# Fitting a nanobody to a SnoaL-like domain

The nanobody covers a largely hydrophobic surface on a SnoaL-like domain-containing protein from Nocardiaceae. Strands, loops and part of a helix form this patch, where exposed backbone and a few acidic and polar side chains lie among the nonpolar ones.

Target sequence: MSEITHADVVYGVQTAIAMYTQALDTGRTDDIVATFGAEATSEIDGVGTFQGHDALQEVYAGMVPTAPQRHLVGNIVITSWTAGEAAATSDLVFLLRGENGWAVQLLGRYEDVLVRDGDAWLFRSRKLSLTM

Starting nanobody: EVQLQASGGGLVQPGGSLRLSCAASGITLSDYYVSWYRQAPGKQREVVATINPSGKTFYQDSVEGRFTISRDMAKNTVYLQMNSLKPEDTAVYFCNALNFWLEGGYYWGQGTQVTVSS

Modelled complex:
Amino acid sequence: MSEITHADVVYGVQTAIAMYTQALDTGRTDDIVATFGAEATSEIDGVGTFQGHDALQEVYAGMVPTAPQRHLVGNIVITSWTAGEAAATSDLVFLLRGENGWAVQLLGRYEDVLVRDGDAWLFRSRKLSLTM
Amino acid sequence: EVQLQASGGGLVQPGGSLRLSCAASGITLSDYYVSWYRQAPGKQREVVATINPSGKTFYQDSVEGRFTISRDMAKNTVYLQMNSLKPEDTAVYFCNALNFWLEGGYYWGQGTQVTVSS
Repeated sequence: MSEITHADVVYGVQTAIAMYTQALDTGRTDDIVATFGAEATSEIDGVGTFQGHDALQEVYAGMVPTAPQRHLVGNIVITSWTAGEAAATSDLVFLLRGENGWAVQLLGRYEDVLVRDGDAWLFRSRKLSLTM
Repeated sequence: EVQLQASGGGLVQPGGSLRLSCAASGITLSDYYVSWYRQAPGKQREVVATINPSGKTFYQDSVEGRFTISRDMAKNTVYLQMNSLKPEDTAVYFCNALNFWLEGGYYWGQGTQVTVSS
């Protein structure tokens, strides 16, 4: 029996990304922070770079939605991997519901490094770059 | 219609101080995340300080304790007070305004050069 396969890594990375985005879009700040390792870094274009759970809690607590929103993340490419670490890139489409329905507010790109912790994959670093 | 005007750069000796200003027209800065970025030659630009709509401030580790971001809502202006300047602070500094929840809520100012050398 193989231990960790590429498919296992793809599933774990996609799960971490989905958990982050759903927590963000529903204002569940503790759950956002839980997708990060204890010493992990989040770099957010237009906001800053934050390391460790206390800093992450503080910055993400300021991002609770005030209107229906969706982060849709796709084009997820695993750019390197081992049984314990993976790097990925992906594209972001951020949608917000306004008076005239749903519209794209922002486009962006994530550059991620994740590490395996038991059965879960956690961000070690997550960098968001916004597209103008 | 929307303009961010960054100013206050210059040449200063190590240990000196400068205050940068980012004055806005066409938007109300207190509705925005307002950030100071810097970009040294050959480097990617990086956020050094941010003030969010509620007035909470965030700093890059390398500048914390030396730089202070603040705002004057009556003048619709955000400041970066830079103390204890080091040669590694040499860069073009830009201000940026971002509101994630407004269409087109992403604006840049022109850069202002800060040079720290003897």

All structures and binding outcomes here are computational estimates, and none has been measured. Numbering runs sequentially along each chain, without an antibody scheme. Every swap is in the binder, and each candidate is compared with its parent, the best design so far.

## CDR1 and CDR3

What does S35D/F100V, in CDR1 and CDR3, do to the starting design?

Result: Predicted affinity falls sharply. In the parent, S35 hydrogen-bonds to the backbone of target G46, and F100 rests against target V47, M63 and L106. The candidate cannot be placed reliably. Burying a charge or shrinking the aromatic side chain could each be costly.

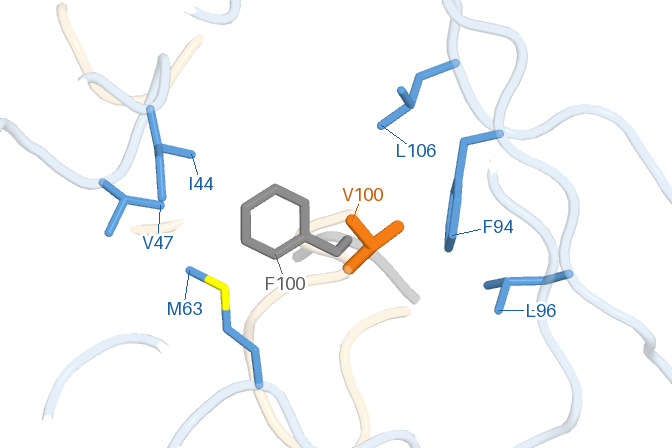
F100V beside target V47, M63 and L106, with the old side chain gray, the new one orange and target residues blue. Throughout, dashed lines are the polar contacts of just the one model drawn; some don't hold up in repeat predictions, and the text doesn't count them.

How does E103Y in CDR3 fare?

Result: Predicted affinity rises, and this candidate becomes the parent. E103 only grazes target Q105, whereas Y103 forms a backbone hydrogen bond with it, although binder L98 loses contact with target L130. Because the bond uses backbone, tyrosine may help indirectly by settling the loop.

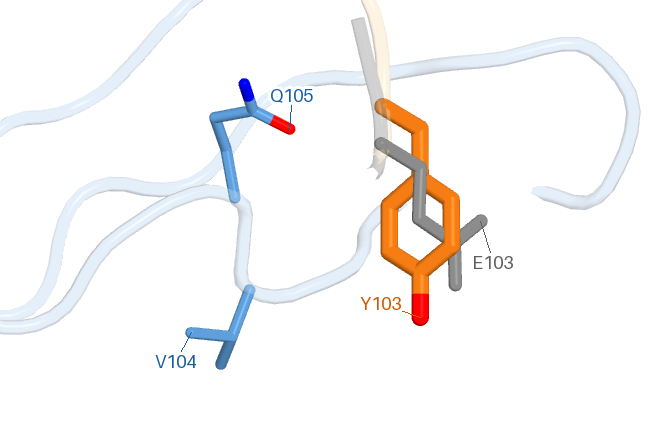
E103Y with target V104 and Q105.

## CDR2 and nearby positions

What follows from F58V in CDR2?

Result: There is a steep fall in predicted affinity. The parent's F58 lies against target F50 and the helix residues E58 and V59. With valine, the binding arrangement becomes uncertain, plausibly because a short side chain cannot span strand and helix.

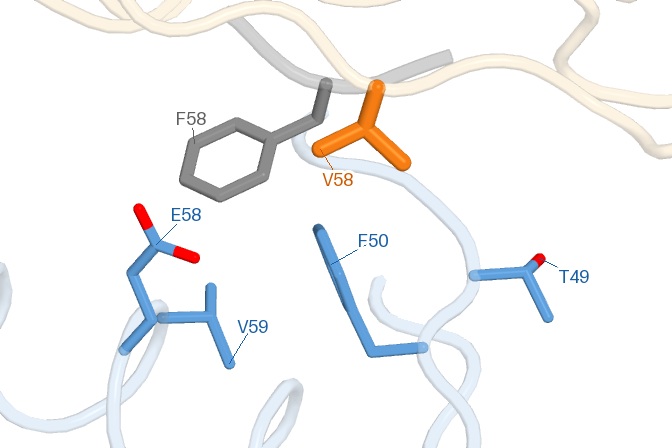
F58V near target F50, E58 and V59.

And F58I, at the same position?

Result: Predicted affinity again drops a long way. Isoleucine is larger than valine, yet it too yields no dependable model. Hydrophobicity alone seems insufficient here, and the ring's reach or flat shape probably matters.

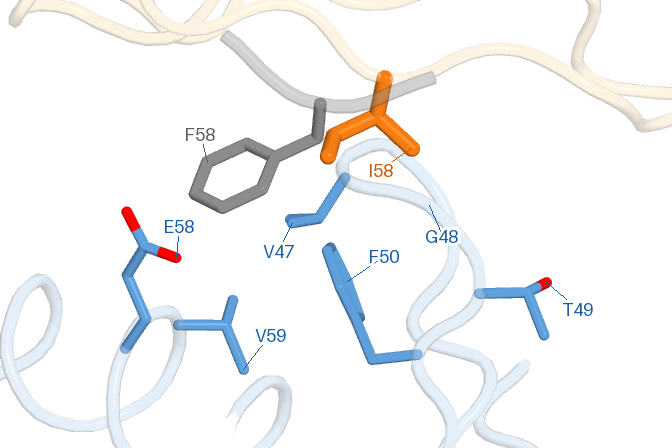
F58I among target V47, F50, E58 and V59.

How does the CDR2 pair P53S/T57I compare with the parent?

Result: Its predicted affinity is much lower. Neither position touches the target consistently, before or after, and binder Q44 even gains a hydrogen bond to target K127. The contacts do not explain the loss, though a change in loop shape might.

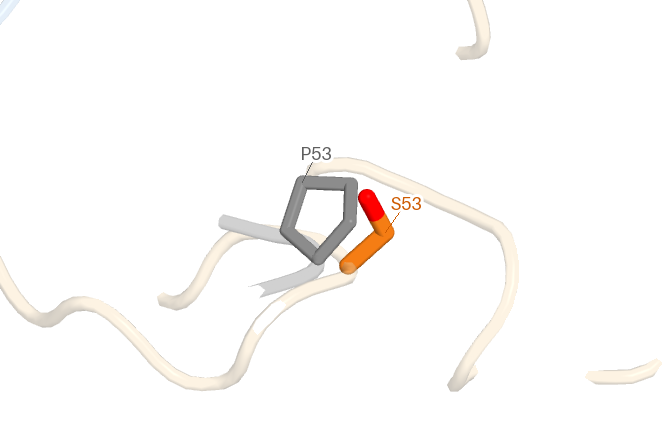
P53S, with no target residue close enough to draw.

What happens with S35G/K56E, in CDR1 and CDR2?

Result: Predicted affinity falls heavily. Glycine gives up the serine's hydrogen bond to target G46, and the salt bridge from K56 to target E58 becomes a close pairing of negative charges. Binder F58 trades target E58 for G48 and T49, while framework Y37 and V47 lose packing against target G46 and G48, respectively. Either swap could contribute.

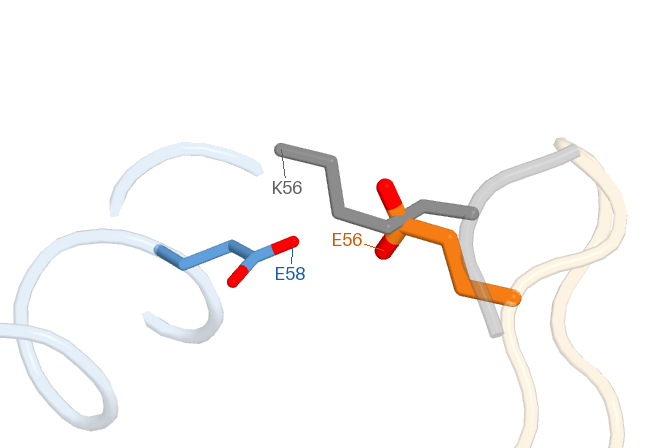
K56E beside target E58.

Where does T50I/L98V, in CDR2 and CDR3, leave the design?

Result: Predicted affinity falls far below the parent's. T50 both touches target V47 and hydrogen-bonds to its backbone, while L98 sits against target G46. Isoleucine lacks the hydroxyl and valine shortens the reach, but without a trustworthy model neither can be singled out.

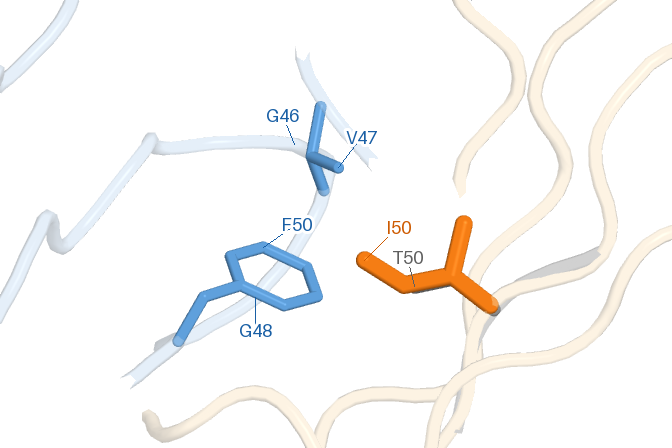
T50I, laid onto the parent's pose, near target G46, V47, G48 and F50.

## CDR3 along the target's strands

What is the effect of Y103V/G105E?

Result: A large fall in affinity is predicted. The parent's Y103 has a backbone hydrogen bond with target Q105, which binder G105 just brushes. The candidate finds no convincing placement. A branched valine or the loss of a flexible glycine could distort the loop.

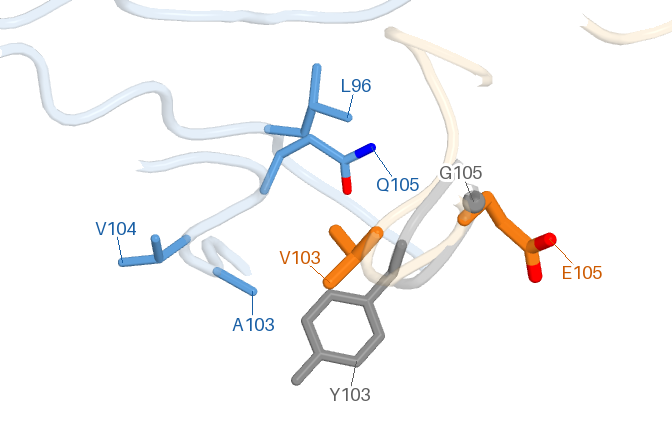
Y103V/G105E near target L96, A103, V104 and Q105.

How does Y106Q perform?

Result: Predicted affinity falls. Both tyrosine and glutamine lie against target M132, so the contacts offer no clear explanation. Glutamine may simply cover the methionine less well while adding nothing in return.

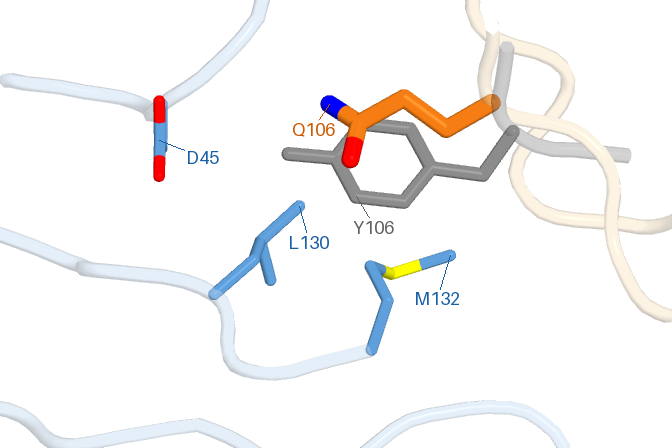
Y106Q with target D45, L130 and M132.

What comes of L98I/L102E?

Result: Predicted affinity goes up, and both swaps are carried forward. Where L98 touched target G46, I98 meets target L106 and M132. Position 102 keeps its backbone hydrogen bond to target Q105, while binder F100 loses contact with target M63. Isoleucine may fit the nonpolar patch better, but the gain belongs to the pair.

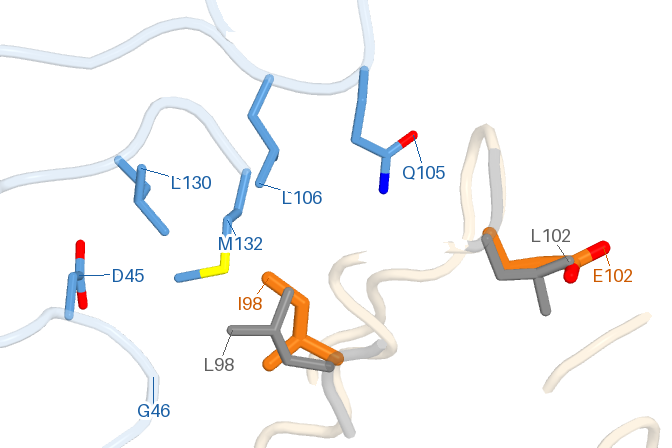
L98I/L102E with target G46, Q105, L106 and M132.

What does Y103R do?

Result: Predicted affinity declines. In this parent, Y103 lies along target A103 and V104, whereas arginine makes no lasting contact. A flat ring appears to suit this strand better than a flexible, charged chain.

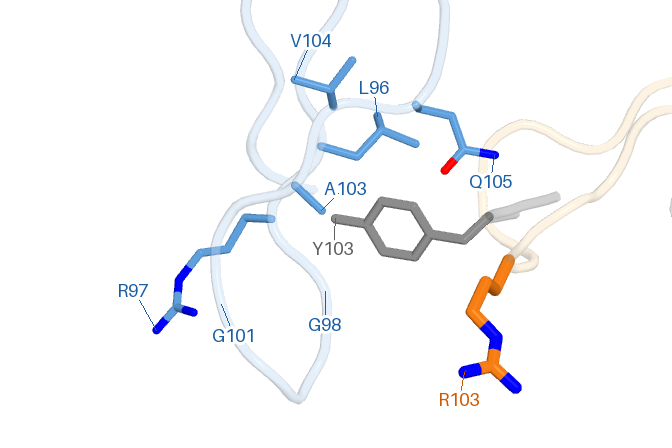
Y103R near target A103, V104 and Q105.

## Around the target's loops

How does Y33E in CDR1 turn out?

Result: Predicted affinity plunges. Y33 presses its ring against target V47 and hydrogen-bonds to the backbone of target G62. The glutamate candidate has no reliable binding arrangement, probably because it puts a charge on a nonpolar surface and cannot donate that bond.

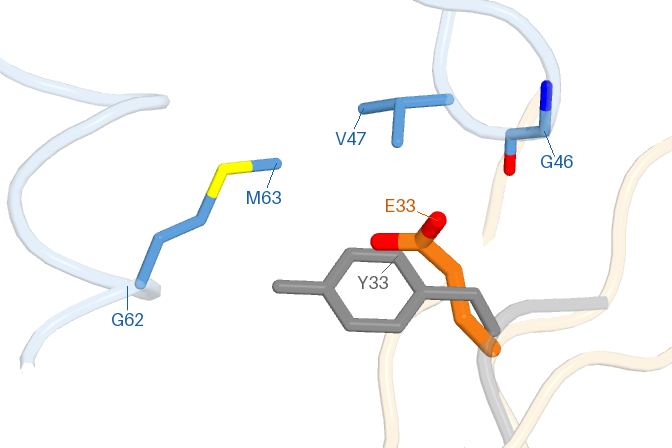
Y33E, laid onto the parent's pose, beside target V47, G62 and M63.

What happens when CDR3 takes Y106R?

Result: Predicted affinity rises, making this the new parent. Tyrosine touches target L106 and M132; arginine keeps the M132 contact and adds a salt bridge to target D45. Binder W101 also reaches target F94, while Y37 loses its hydrogen bond to target D45 and E102 its backbone bond to target Q105. The charge pairing, unavailable to tyrosine or glutamine, likely helps outweigh those losses.

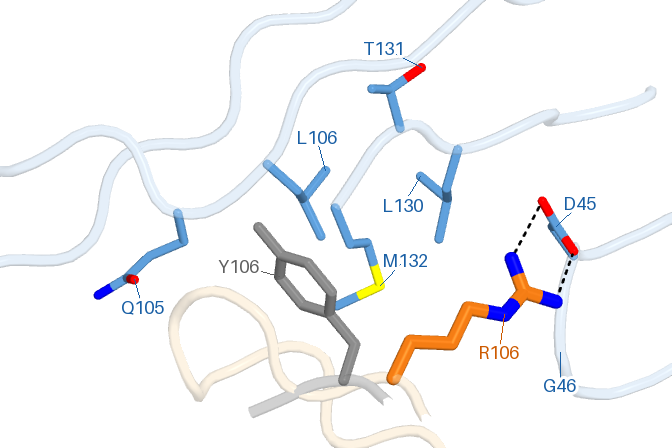
Y106R with target D45, L106 and M132.

How does the CDR3 pair G105W/R106N fare?

Result: Predicted affinity drops sharply. In the parent, G105 only skims target M132, while R106 lies against it and pairs with target D45. The candidate's placement is uncertain. Asparagine cannot form the salt bridge, and tryptophan may crowd the loop.

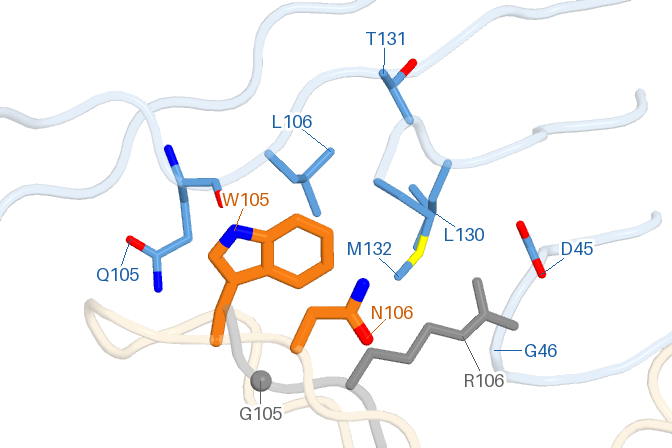
G105W/R106N near target D45, Q105 and M132.

What about F100L/Y103E, also in CDR3?

Result: Predicted affinity falls by a wide margin. F100 sits firmly against target V47, L106 and L130, but leucine makes only glancing contacts there. E103 keeps the backbone bond to target Q105 without the tyrosine's packing, and binder W101 loses its hydrogen bond to target Q69. The first loss of packing suggests that leucine underfills the site, though glutamate at 103 has already fared worse than tyrosine and may share the blame.

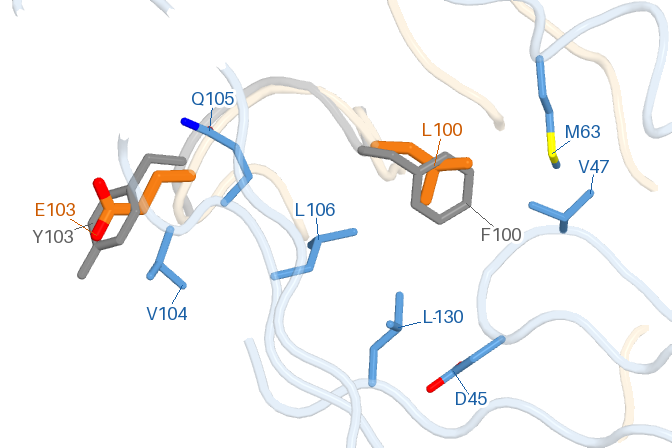
F100L/Y103E with target V47, Q105, L106 and L130.

What does N99G in CDR3 change?

Result: The fall in predicted affinity is large. N99 makes only a faint contact with target M132, and glycine an equally faint one with target L106. Yet binder I98 loses its packing against target G46 and M132, and W101 its bond to target Q69, even as Y37 regains its bond to target D45. Asparagine probably helps hold its neighbours in position.

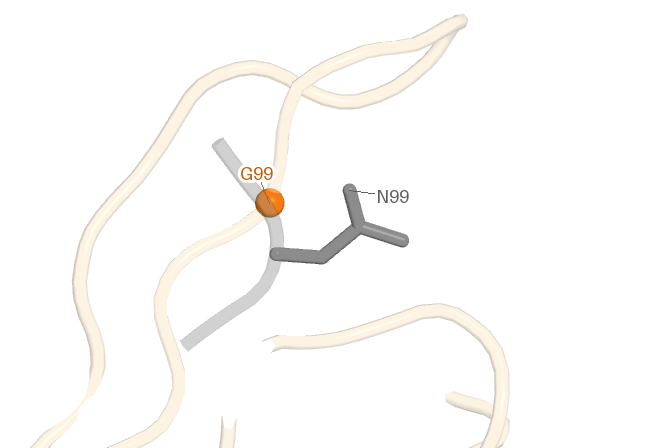
N99G, with no target residue near enough to draw.

What is the outcome of S35V/F100N, in CDR1 and CDR3?

Result: Predicted affinity falls steeply. Valine lacks the hydroxyl that bonds S35 to target G46, and asparagine replaces the ring that meets target V47, L106 and L130. No dependable model emerges. Both swaps plausibly mismatch their surroundings, but their effects cannot be separated.

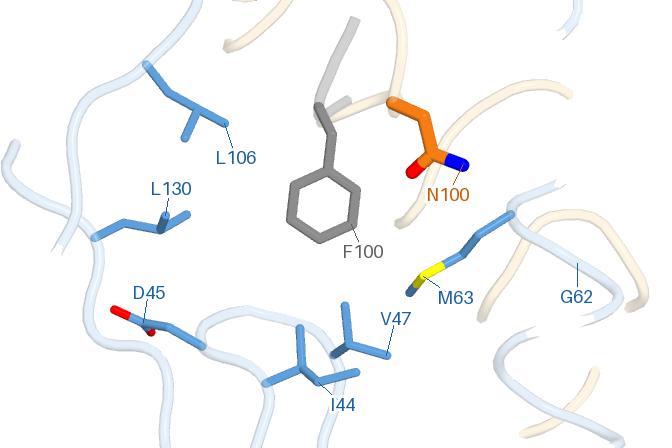
F100N among target V47, M63, L106 and L130.

## What this surface wants

The best design carries L98I/L102E/E103Y/Y106R. Its predicted affinity is far above that of the start, and its interface is modelled with confidence.

Final sequence: EVQLQASGGGLVQPGGSLRLSCAASGITLSDYYVSWYRQAPGKQREVVATINPSGKTFYQDSVEGRFTISRDMAKNTVYLQMNSLKPEDTAVYFCNAINFWEYGGRYWGQGTQVTVSS

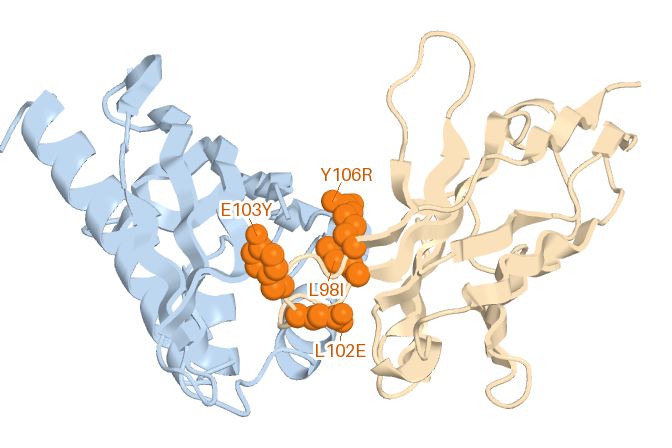
The whole final complex, with the target pale blue, the binder pale orange and the side chains that differ from the start as orange spheres.

The predictions favor aromatic side chains over the nonpolar surface: binder Y33 against target V47 and M63, F58 across target F50, E58 and V59, and Y103 along the strand bearing target Q105. Binder F100 covers target V47, L106 and L130, although it is only ever swapped alongside another residue. W101, never swapped, meets target M63, F94 and L96 and bonds to Q69.

The exposed backbone of target G46 and V47 appears to suit hydroxyl groups, supplied by binder S35, Y37 and T50. Positive side chains are favored near the target's acids, most clearly binder R106 at D45 and more tentatively K56 at E58. Binder I98, introduced together with E102, provides nonpolar contact with target G46 and M132.

The models argue against shrinking the aromatics at 33, 58 and 100, placing charge at 33 or 103, or facing target E58 with another acid. They also favor keeping binder N99 and the P53 and T57 pair, since residues that scarcely meet the target may shape the loops that do.